Researcher: The target is a pentapeptide repeat-containing protein from Cyanobacteriota: MNTKELLSRYMAGQRDFSNLNLMAVNLRNMNLPGINLSGANLTKANLTRTNLTRANLKGAILSGANLTETSFTRANLTNANLSGTNLEMANLSQASLSGATLPDGIDPGQRSKLVQSH

The starting nanobody, numbered sequentially along its chain, is: QVQLVETGGGLVQPGGSLRLSCTASGFTFGDYFDNWVRQAPGKGLEWLSGIDVDDGTAYYADSVKGRFTISRDNAKNTLYLQMNSLQPDDTAVYFCARFDAEDILHPLQYWGQGTQVTVSS

Predicted structure:
């Protein structure tokens, strides 16, 4: 599924995009609140400035994705793979990170604040 | 100034076929993705099919794959949906929609007024 198809389905009201292969998909600047991407393969996706507020990303593979200015506000990232990402540049306010694989330098058991990069 | 107009709806028996048309007017040249979307009575919108206006690549929802075919006549600026093997649960208002995917910060979406398709024995 490419970017144009995804956006068209979302704007037509579809929210279930679970378990899709979206490797390297370009979602830069997209407004996708409440989207269900659970179990999706988003390896090396461009999520720069993407609004994923309240998104379901449970078990999603985000390895190597670009998270510059990504909003994960209230998103479910339970069991997500975030290895190799710039997660520190994303907004994680009220996000659920239980069981997530975090990038190097972020301790999964530590509750230190992950803040939106300025 | 821009307009999408659907035609070709109507009453058809189960197993029958219809071809919908959507004529676009007033649009500038752009990188568009043209779509068919339907709304059954009392239900939300369901995306059915889309076509990249530039390269002609077509996409289908699983519910209509193999039964519906999207196409364009670029000279007439007209989008088509060939619908085969229609069943009563295909009864809906069918809309064409044009999306400008190049401006994703402010995605411009344009909708027709819809055409009624009724599948009834």
């Amino acid at each position: 599924m490419n970017t144009k198809e995804l956006l068209s389905r979302y704007m037509a009201g579809q929210r279930d995009f679970s378990n899709l292969n979206l490797m390297a998909v370009n979602l830069r600047n997209m407004n996708l609140p409440g989207i269900n991407l659970s179990g999706a393969n988003l390896t090396k996706a461009n999520l720069t400035r993407t609004n994923l507020t309240r998104a379901n990303l449970k078990g999603a593979i985000l390895s190597g994705a670009n998270l510059t200015e990504t909003s994960f506000t209230r998103a479910n990232l339970t069991n997500a793979n975030l290895s190799g990402t710039n997660l520190e540049m994303a907004n994680l306010s009220q996000a659920s990170l239980s069981g997530a694989t975090l990038p190097d330098g972020i301790d999964p058991g530590q509750r230190s604040k992950l803040v939106q990069s300025h | 100034q821009v307009q999408l107009v659907e035609t070709g709806g109507g009453l058809v028996q189960p197993g029958g076929s219809l071809r919908l048309s959507c004529t676009a007017s007033g649009f500038t040249f752009g990188d568009y993705f043209d779509n068919w979307v339907r709304q059954a009575p009392g239900k939300g919108l369901e995306w059915l099919s889309g076509i990249d206006v530039d390269d002609g690549t077509a996409y289908y929802a699983d519910s209509v794959k193999g039964r519906f075919t999207i196409s364009r006549d670029n000279a007439k600026n007209t989008l088509y949906l060939q619908m085969n093997s229609l069943q009563p649960d295909d009864t809906a208002v069918y809309f064409c929609a044009r999306f400008d995917a190049e401006d994703i910060l402010h995605p411009l979406q344009y909708w027709g007024q819809g055409t009624q398709v009724t599948v009834s024995s």

Modeller: All structures and effects here are computed rather than measured, with each outcome drawn from a comparison of predicted interfaces.

Researcher: The first trial is F33V, in the binder's CDR1. What happens?

Modeller: The modelled interaction gets stronger, and this variant becomes the parent, the design that further replacements build on. F33 lies against the target's helical K4, E5 and S8, whereas valine touches only K4, and the binder's W47 loses contact with E5. Since less contact does better, the ring may be too bulky for this spot.

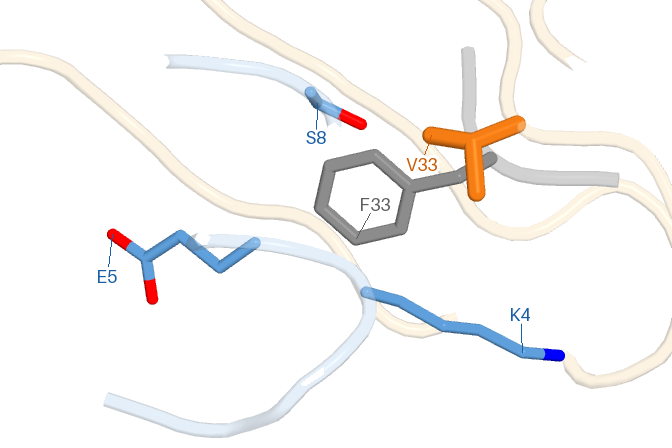
F33V beside target K4, E5 and S8, with the old side chain gray, the new one orange and the target's residues blue. Each close-up shows one of several predicted models, with close polar atoms joined by dashes; the text goes by what most predictions agree on, which may be fewer bonds.

Researcher: What about D54T in CDR2 together with I104H in CDR3?

Modeller: The pair is predicted to boost binding, so both are carried forward. Histidine keeps isoleucine's packing against target loop residues N29 and M30 and adds a hydrogen bond to the backbone of R28. T54 grazes target K4, where D54 has no stable contact, while the binder's Y60 loses its backbone hydrogen bond to target R9. The new loop bond may help, but neither replacement can be credited alone.

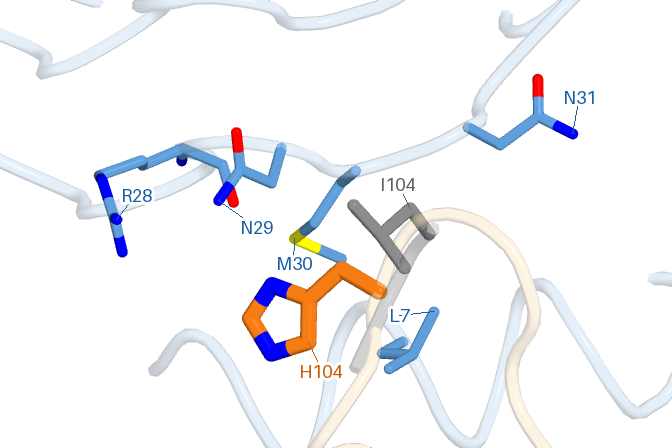
I104H with target L7, R28, N29, M30 and N31.

Researcher: Staying at that position, how does H104N do?

Modeller: Predicted binding is about the same, and the parent keeps histidine. Asparagine trades the bond to the target's R28 backbone for one to the N31 backbone and rests against M30 and N31. Binder Y60 also regains its bond to target R9, so the gains and losses may cancel.

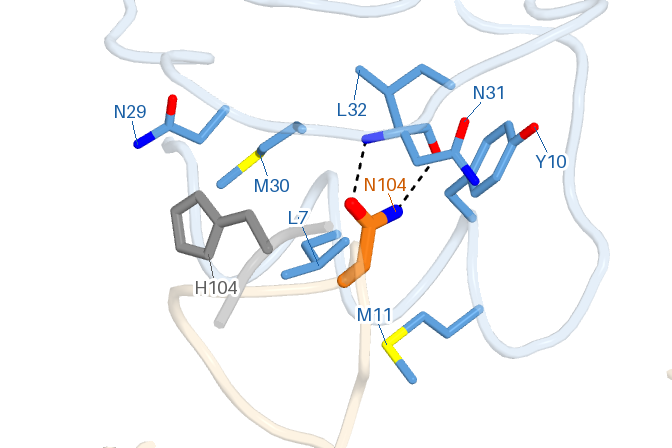
H104N among target residues including M11, N29, M30 and N31.

Researcher: And Y59L, in CDR2?

Modeller: The modelled interaction gets much weaker, so tyrosine stays. Y59 hydrogen-bonds to the target's N2 and lies against both N2 and E5. Leucine retains only the E5 contact, suggesting that a hydrophobic side chain is not enough without tyrosine's reach and polar tip.

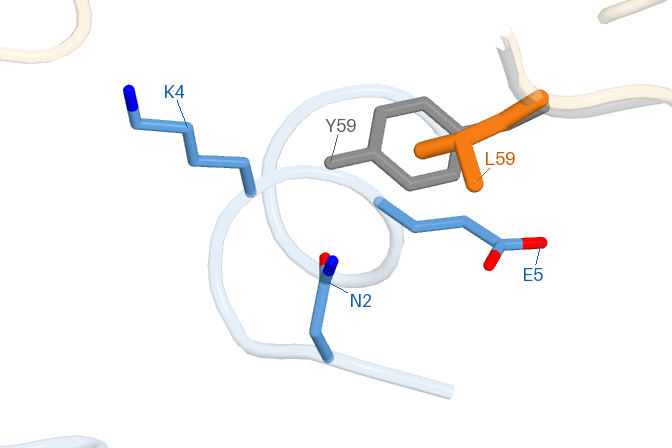
Y59L with target N2, K4 and E5.

Researcher: What comes of combining H104L and H106N in CDR3?

Modeller: There is no real change in predicted binding, and neither is kept. Leucine still touches target M30 but gives up the N29 contact and the R28 backbone bond, which its side chain cannot make. The return of binder Y60's bond to target R9 may compensate. Neither residue at 106 engages the target consistently.

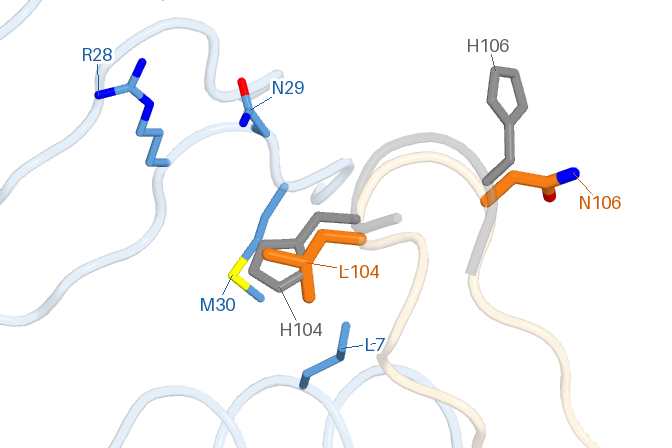
H104L and H106N with target L7, R28, N29 and M30.

Researcher: How does A101L, also in CDR3, compare with the parent?

Modeller: It strengthens the modelled interaction and joins the parent. Alanine hardly reaches the target's L7, while leucine settles against both K4 and L7, probably covering more nonpolar surface on the helix. Elsewhere, binder Y60 recovers its backbone bond to target R9, and binder Q109 loses its packing against target M11.

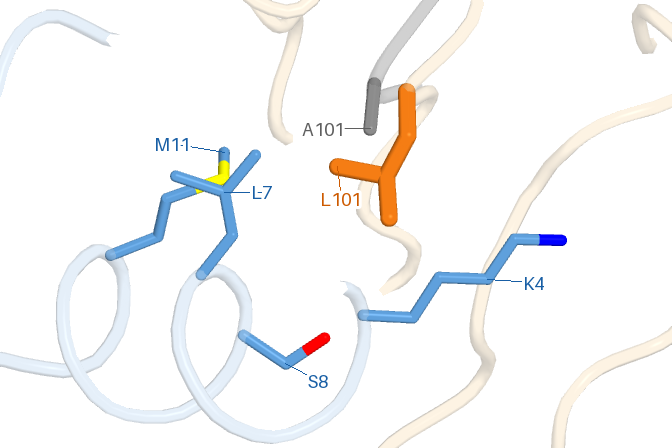
A101L with target K4, L7, S8 and M11.

Researcher: Back in CDR1, what does D31S do?

Modeller: It leaves predicted binding essentially level, and D31 remains. The aspartate forms a salt bridge with target K4, whereas serine finds no lasting partner. That bridge seems dispensable, perhaps because the binder's D52 pairs with the same lysine.

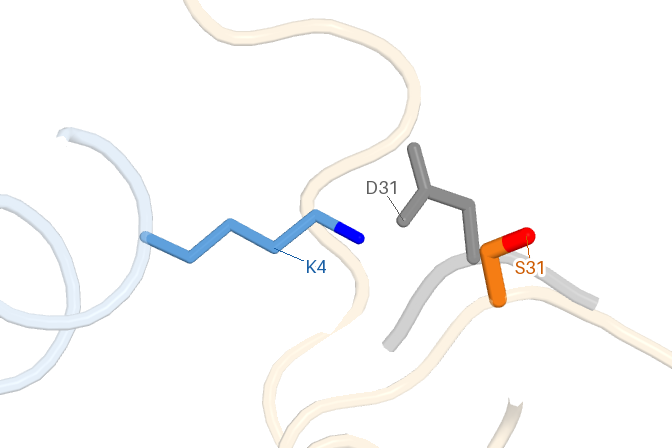
D31S with target K4.

Researcher: What is the effect of F99H, in CDR3?

Modeller: It is predicted to diminish binding sharply and is dropped. Phenylalanine sits against S8, M11 and A12 on the target's helix. With histidine, the binder cannot be placed reliably, so there are no new contacts to interpret. A plausible reading is that this largely nonpolar patch suits a smaller, more polar ring poorly.

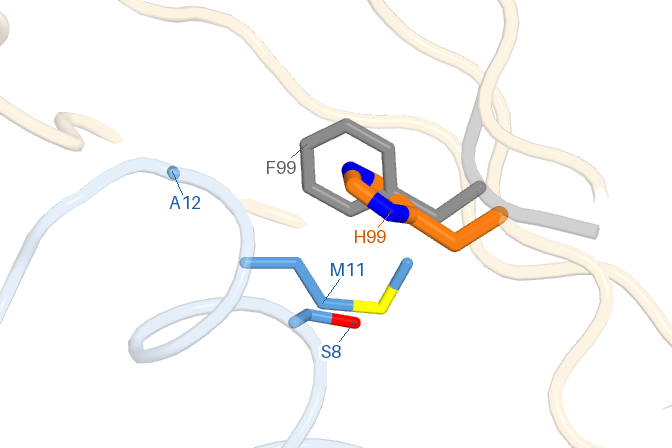
F99H with target S8, M11 and A12.

Researcher: And N35D, in CDR1?

Modeller: The modelled interaction becomes far weaker, so the parent keeps N35. Asparagine only brushes target S8, and aspartate makes a hydrogen bond to it, but the binder's V33 and D52 both lose their packing against target K4. The added bond may be too little to pay for that disturbance, or for partly burying a charge.

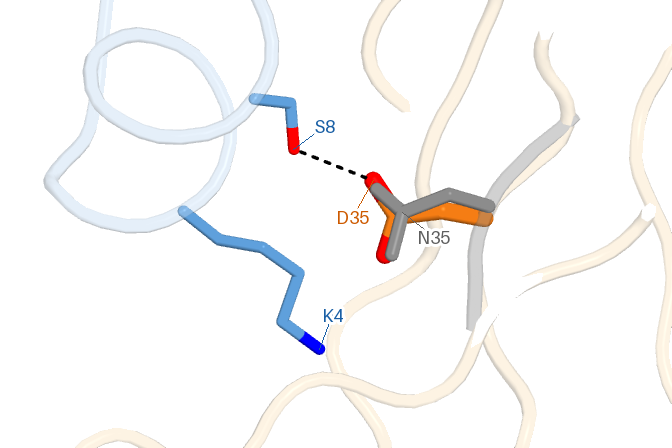
N35D with target K4 and S8, the old binder laid onto the new pose.

Researcher: What does H106N do on its own?

Modeller: Predicted binding hardly moves, and H106 stays. Neither histidine nor asparagine holds a contact with the target here, which fits the neutral result. A residue can lie in CDR3 without being part of the interface.

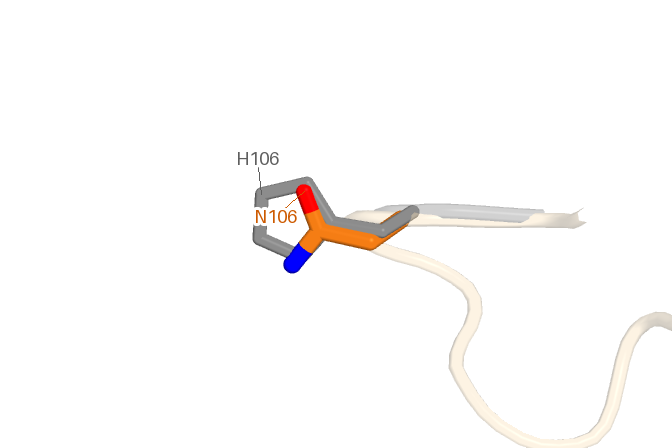
H106N, with no target residue close enough to be drawn.

Researcher: How about Y59V in CDR2 with L105I in CDR3?

Modeller: Together they weaken the modelled interaction, and neither is carried forward. Valine touches target E5 but loses tyrosine's hold on N2. Isoleucine stays against target N29, exchanging leucine's backbone bond with that residue for one with N31. Binder D52 also stops packing against target K4. Y59L makes the loss at N2 a reasonable suspect, though this trial cannot separate the replacements.

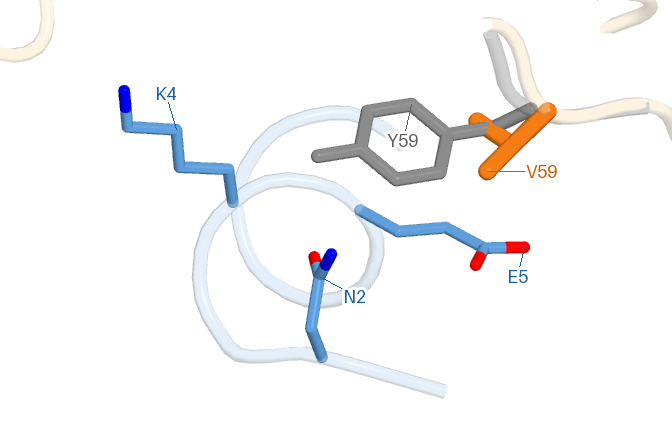
Y59V with target N2, K4 and E5.

Researcher: What happens with Q109L, in CDR3?

Modeller: A large drop in binding is predicted, so glutamine is retained. Q109 only skims the target's M11. Leucine packs against it, but the binder's F99 loses contact with target A12. Leucine may gain its contact by unsettling a more valuable neighbour, although the contacts do not fully explain so large an effect.

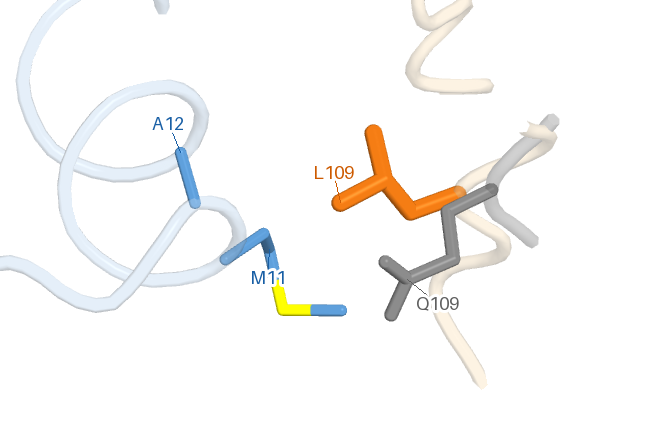
Q109L with target M11 and A12.

Researcher: And D52K, in CDR2?

Modeller: This makes the modelled interaction much weaker, and D52 stays. Aspartate lies against target K4 and forms a salt bridge with it, while lysine scarcely touches it, as expected if the positive charges repel. Binder L101 gains contact with target M11, and binder W47 loses contact with target E5. Unlike D31S, this reverses a charge, so it does not tell us what simply removing the bridge would cost.

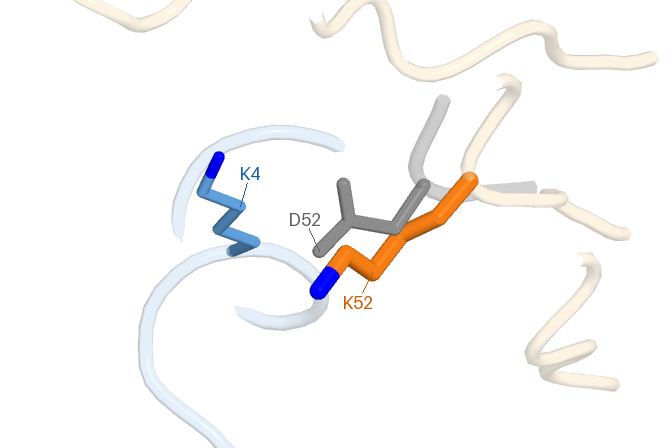
D52K with target K4.

Researcher: How does Y59K fare?

Modeller: It is predicted to diminish binding greatly, leaving the parent as it is. Tyrosine engages the target's N2 and E5, but the lysine variant has no dependable bound arrangement. One might expect lysine to pair with E5, yet that prospect apparently does not make up for the ring and its hydroxyl.

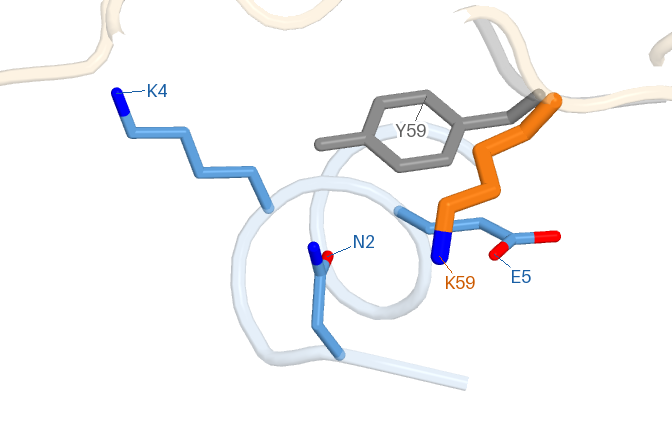
Y59K with target N2, K4 and E5, the variant laid onto the earlier design's pose.

Researcher: What about T54Q, also in CDR2?

Modeller: The modelled interaction is about as strong as before, so threonine remains. Both side chains make only glancing contact with target K4. The position seems to lie at the rim, where a longer polar group finds nothing more to hold.

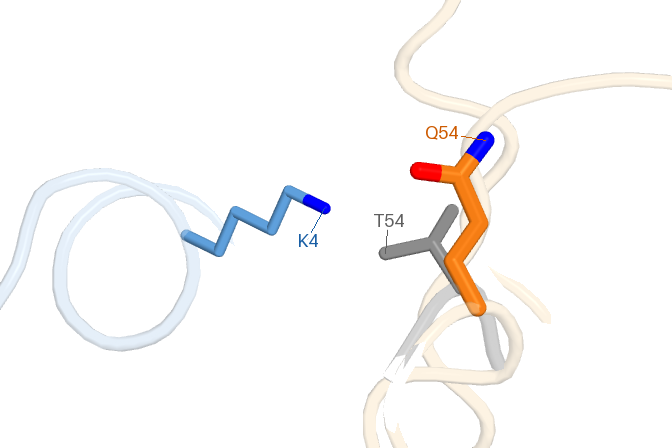
T54Q with target K4.

Researcher: What does Y59R give?

Modeller: It gives a far weaker modelled interaction and is not kept. As with lysine, the binder's placement is too uncertain to say what replaces tyrosine's contacts with target N2 and E5. Arginine has a flat end and can donate hydrogen bonds, but it seems a poor substitute for a rigid, neutral aromatic side chain here.

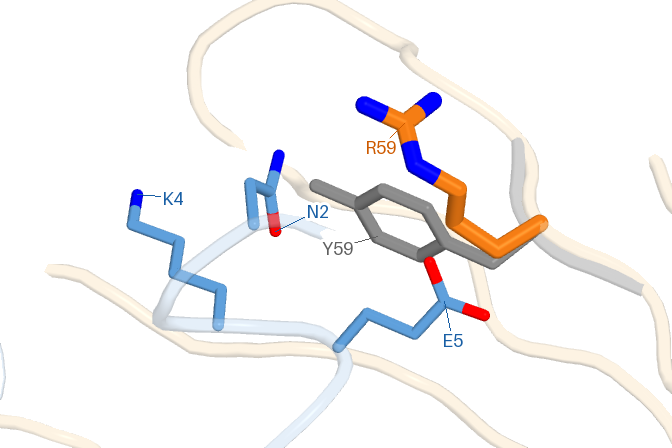
Y59R with target N2, K4 and E5, the variant laid onto the earlier design's pose.

Researcher: And H104R together with L105H, in CDR3?

Modeller: These are predicted to boost binding, and both enter the parent. In the outgoing parent, H104 only rests against target M30. Arginine keeps that contact and hydrogen-bonds to the backbone of target N26 and R28, despite R28's nearby positive charge. L105 has packing and a backbone bond with target N29. Histidine also lies against N29 and bonds to its backbone, while reaching target N31 through both backbone and side-chain hydrogen bonds. Binder D52 loses its packing against target K4 but keeps the salt bridge. The richer bonding to the loop probably explains the gain, though each replacement's share is unknown.

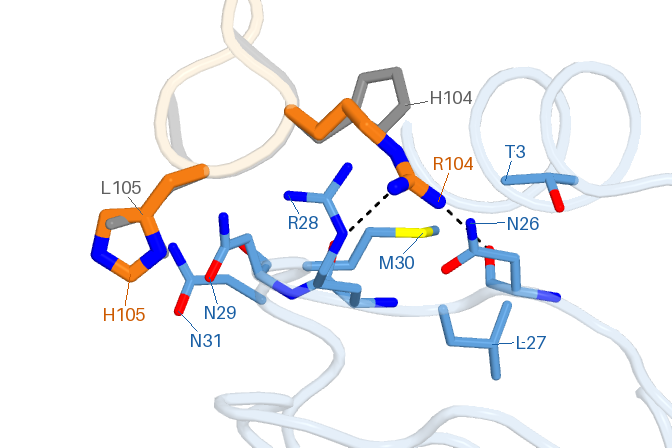
H104R and L105H with target residues including N26, R28, N29, M30 and N31.

Researcher: Which design comes out best overall?

Modeller: The one carrying F33V, D54T, A101L, I104R and L105H relative to the start: QVQLVETGGGLVQPGGSLRLSCTASGFTFGDYVDNWVRQAPGKGLEWLSGIDVTDGTAYYADSVKGRFTISRDNAKNTLYLQMNSLQPDDTAVYFCARFDLEDRHHPLQYWGQGTQVTVSS

Its modelled interaction is far stronger than the starting design's, and its interface is predicted with confidence.

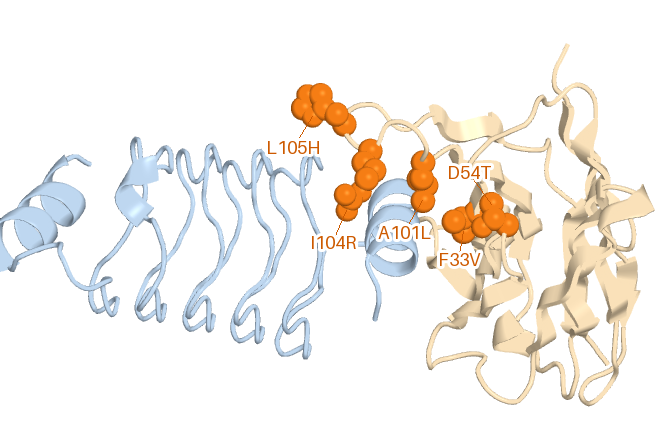
The whole final complex, with the target pale blue, the binder pale orange and the side chains that differ from the start as orange spheres.

Researcher: So what does this target want from a binder?

Modeller: The predictions favor well-fitted nonpolar side chains along the target's helix: binder F99 against S8, M11 and A12, leucine at 101 against K4, L7 and M11, and a compact valine at 33 beside K4. They also favor tyrosine at 59 for target N2 and E5, and aspartate at 52 facing target K4. The binder's W47, Y60 and P107 contribute contacts too, but no trial replaces them.

At the target's loop from N26 to N31, the preferred combination is arginine at 104 with histidine at 105, both donating hydrogen bonds to the backbone. Binder positions 31, 54 and 106 tolerate the polar replacements tried.

The predictions argue against aliphatic or positive residues at binder position 59, histidine at 99, lysine at 52, aspartate at 35 and leucine at 109. Those last two each gain a contact while others are lost, so a new contact should be judged by what happens across the whole interface.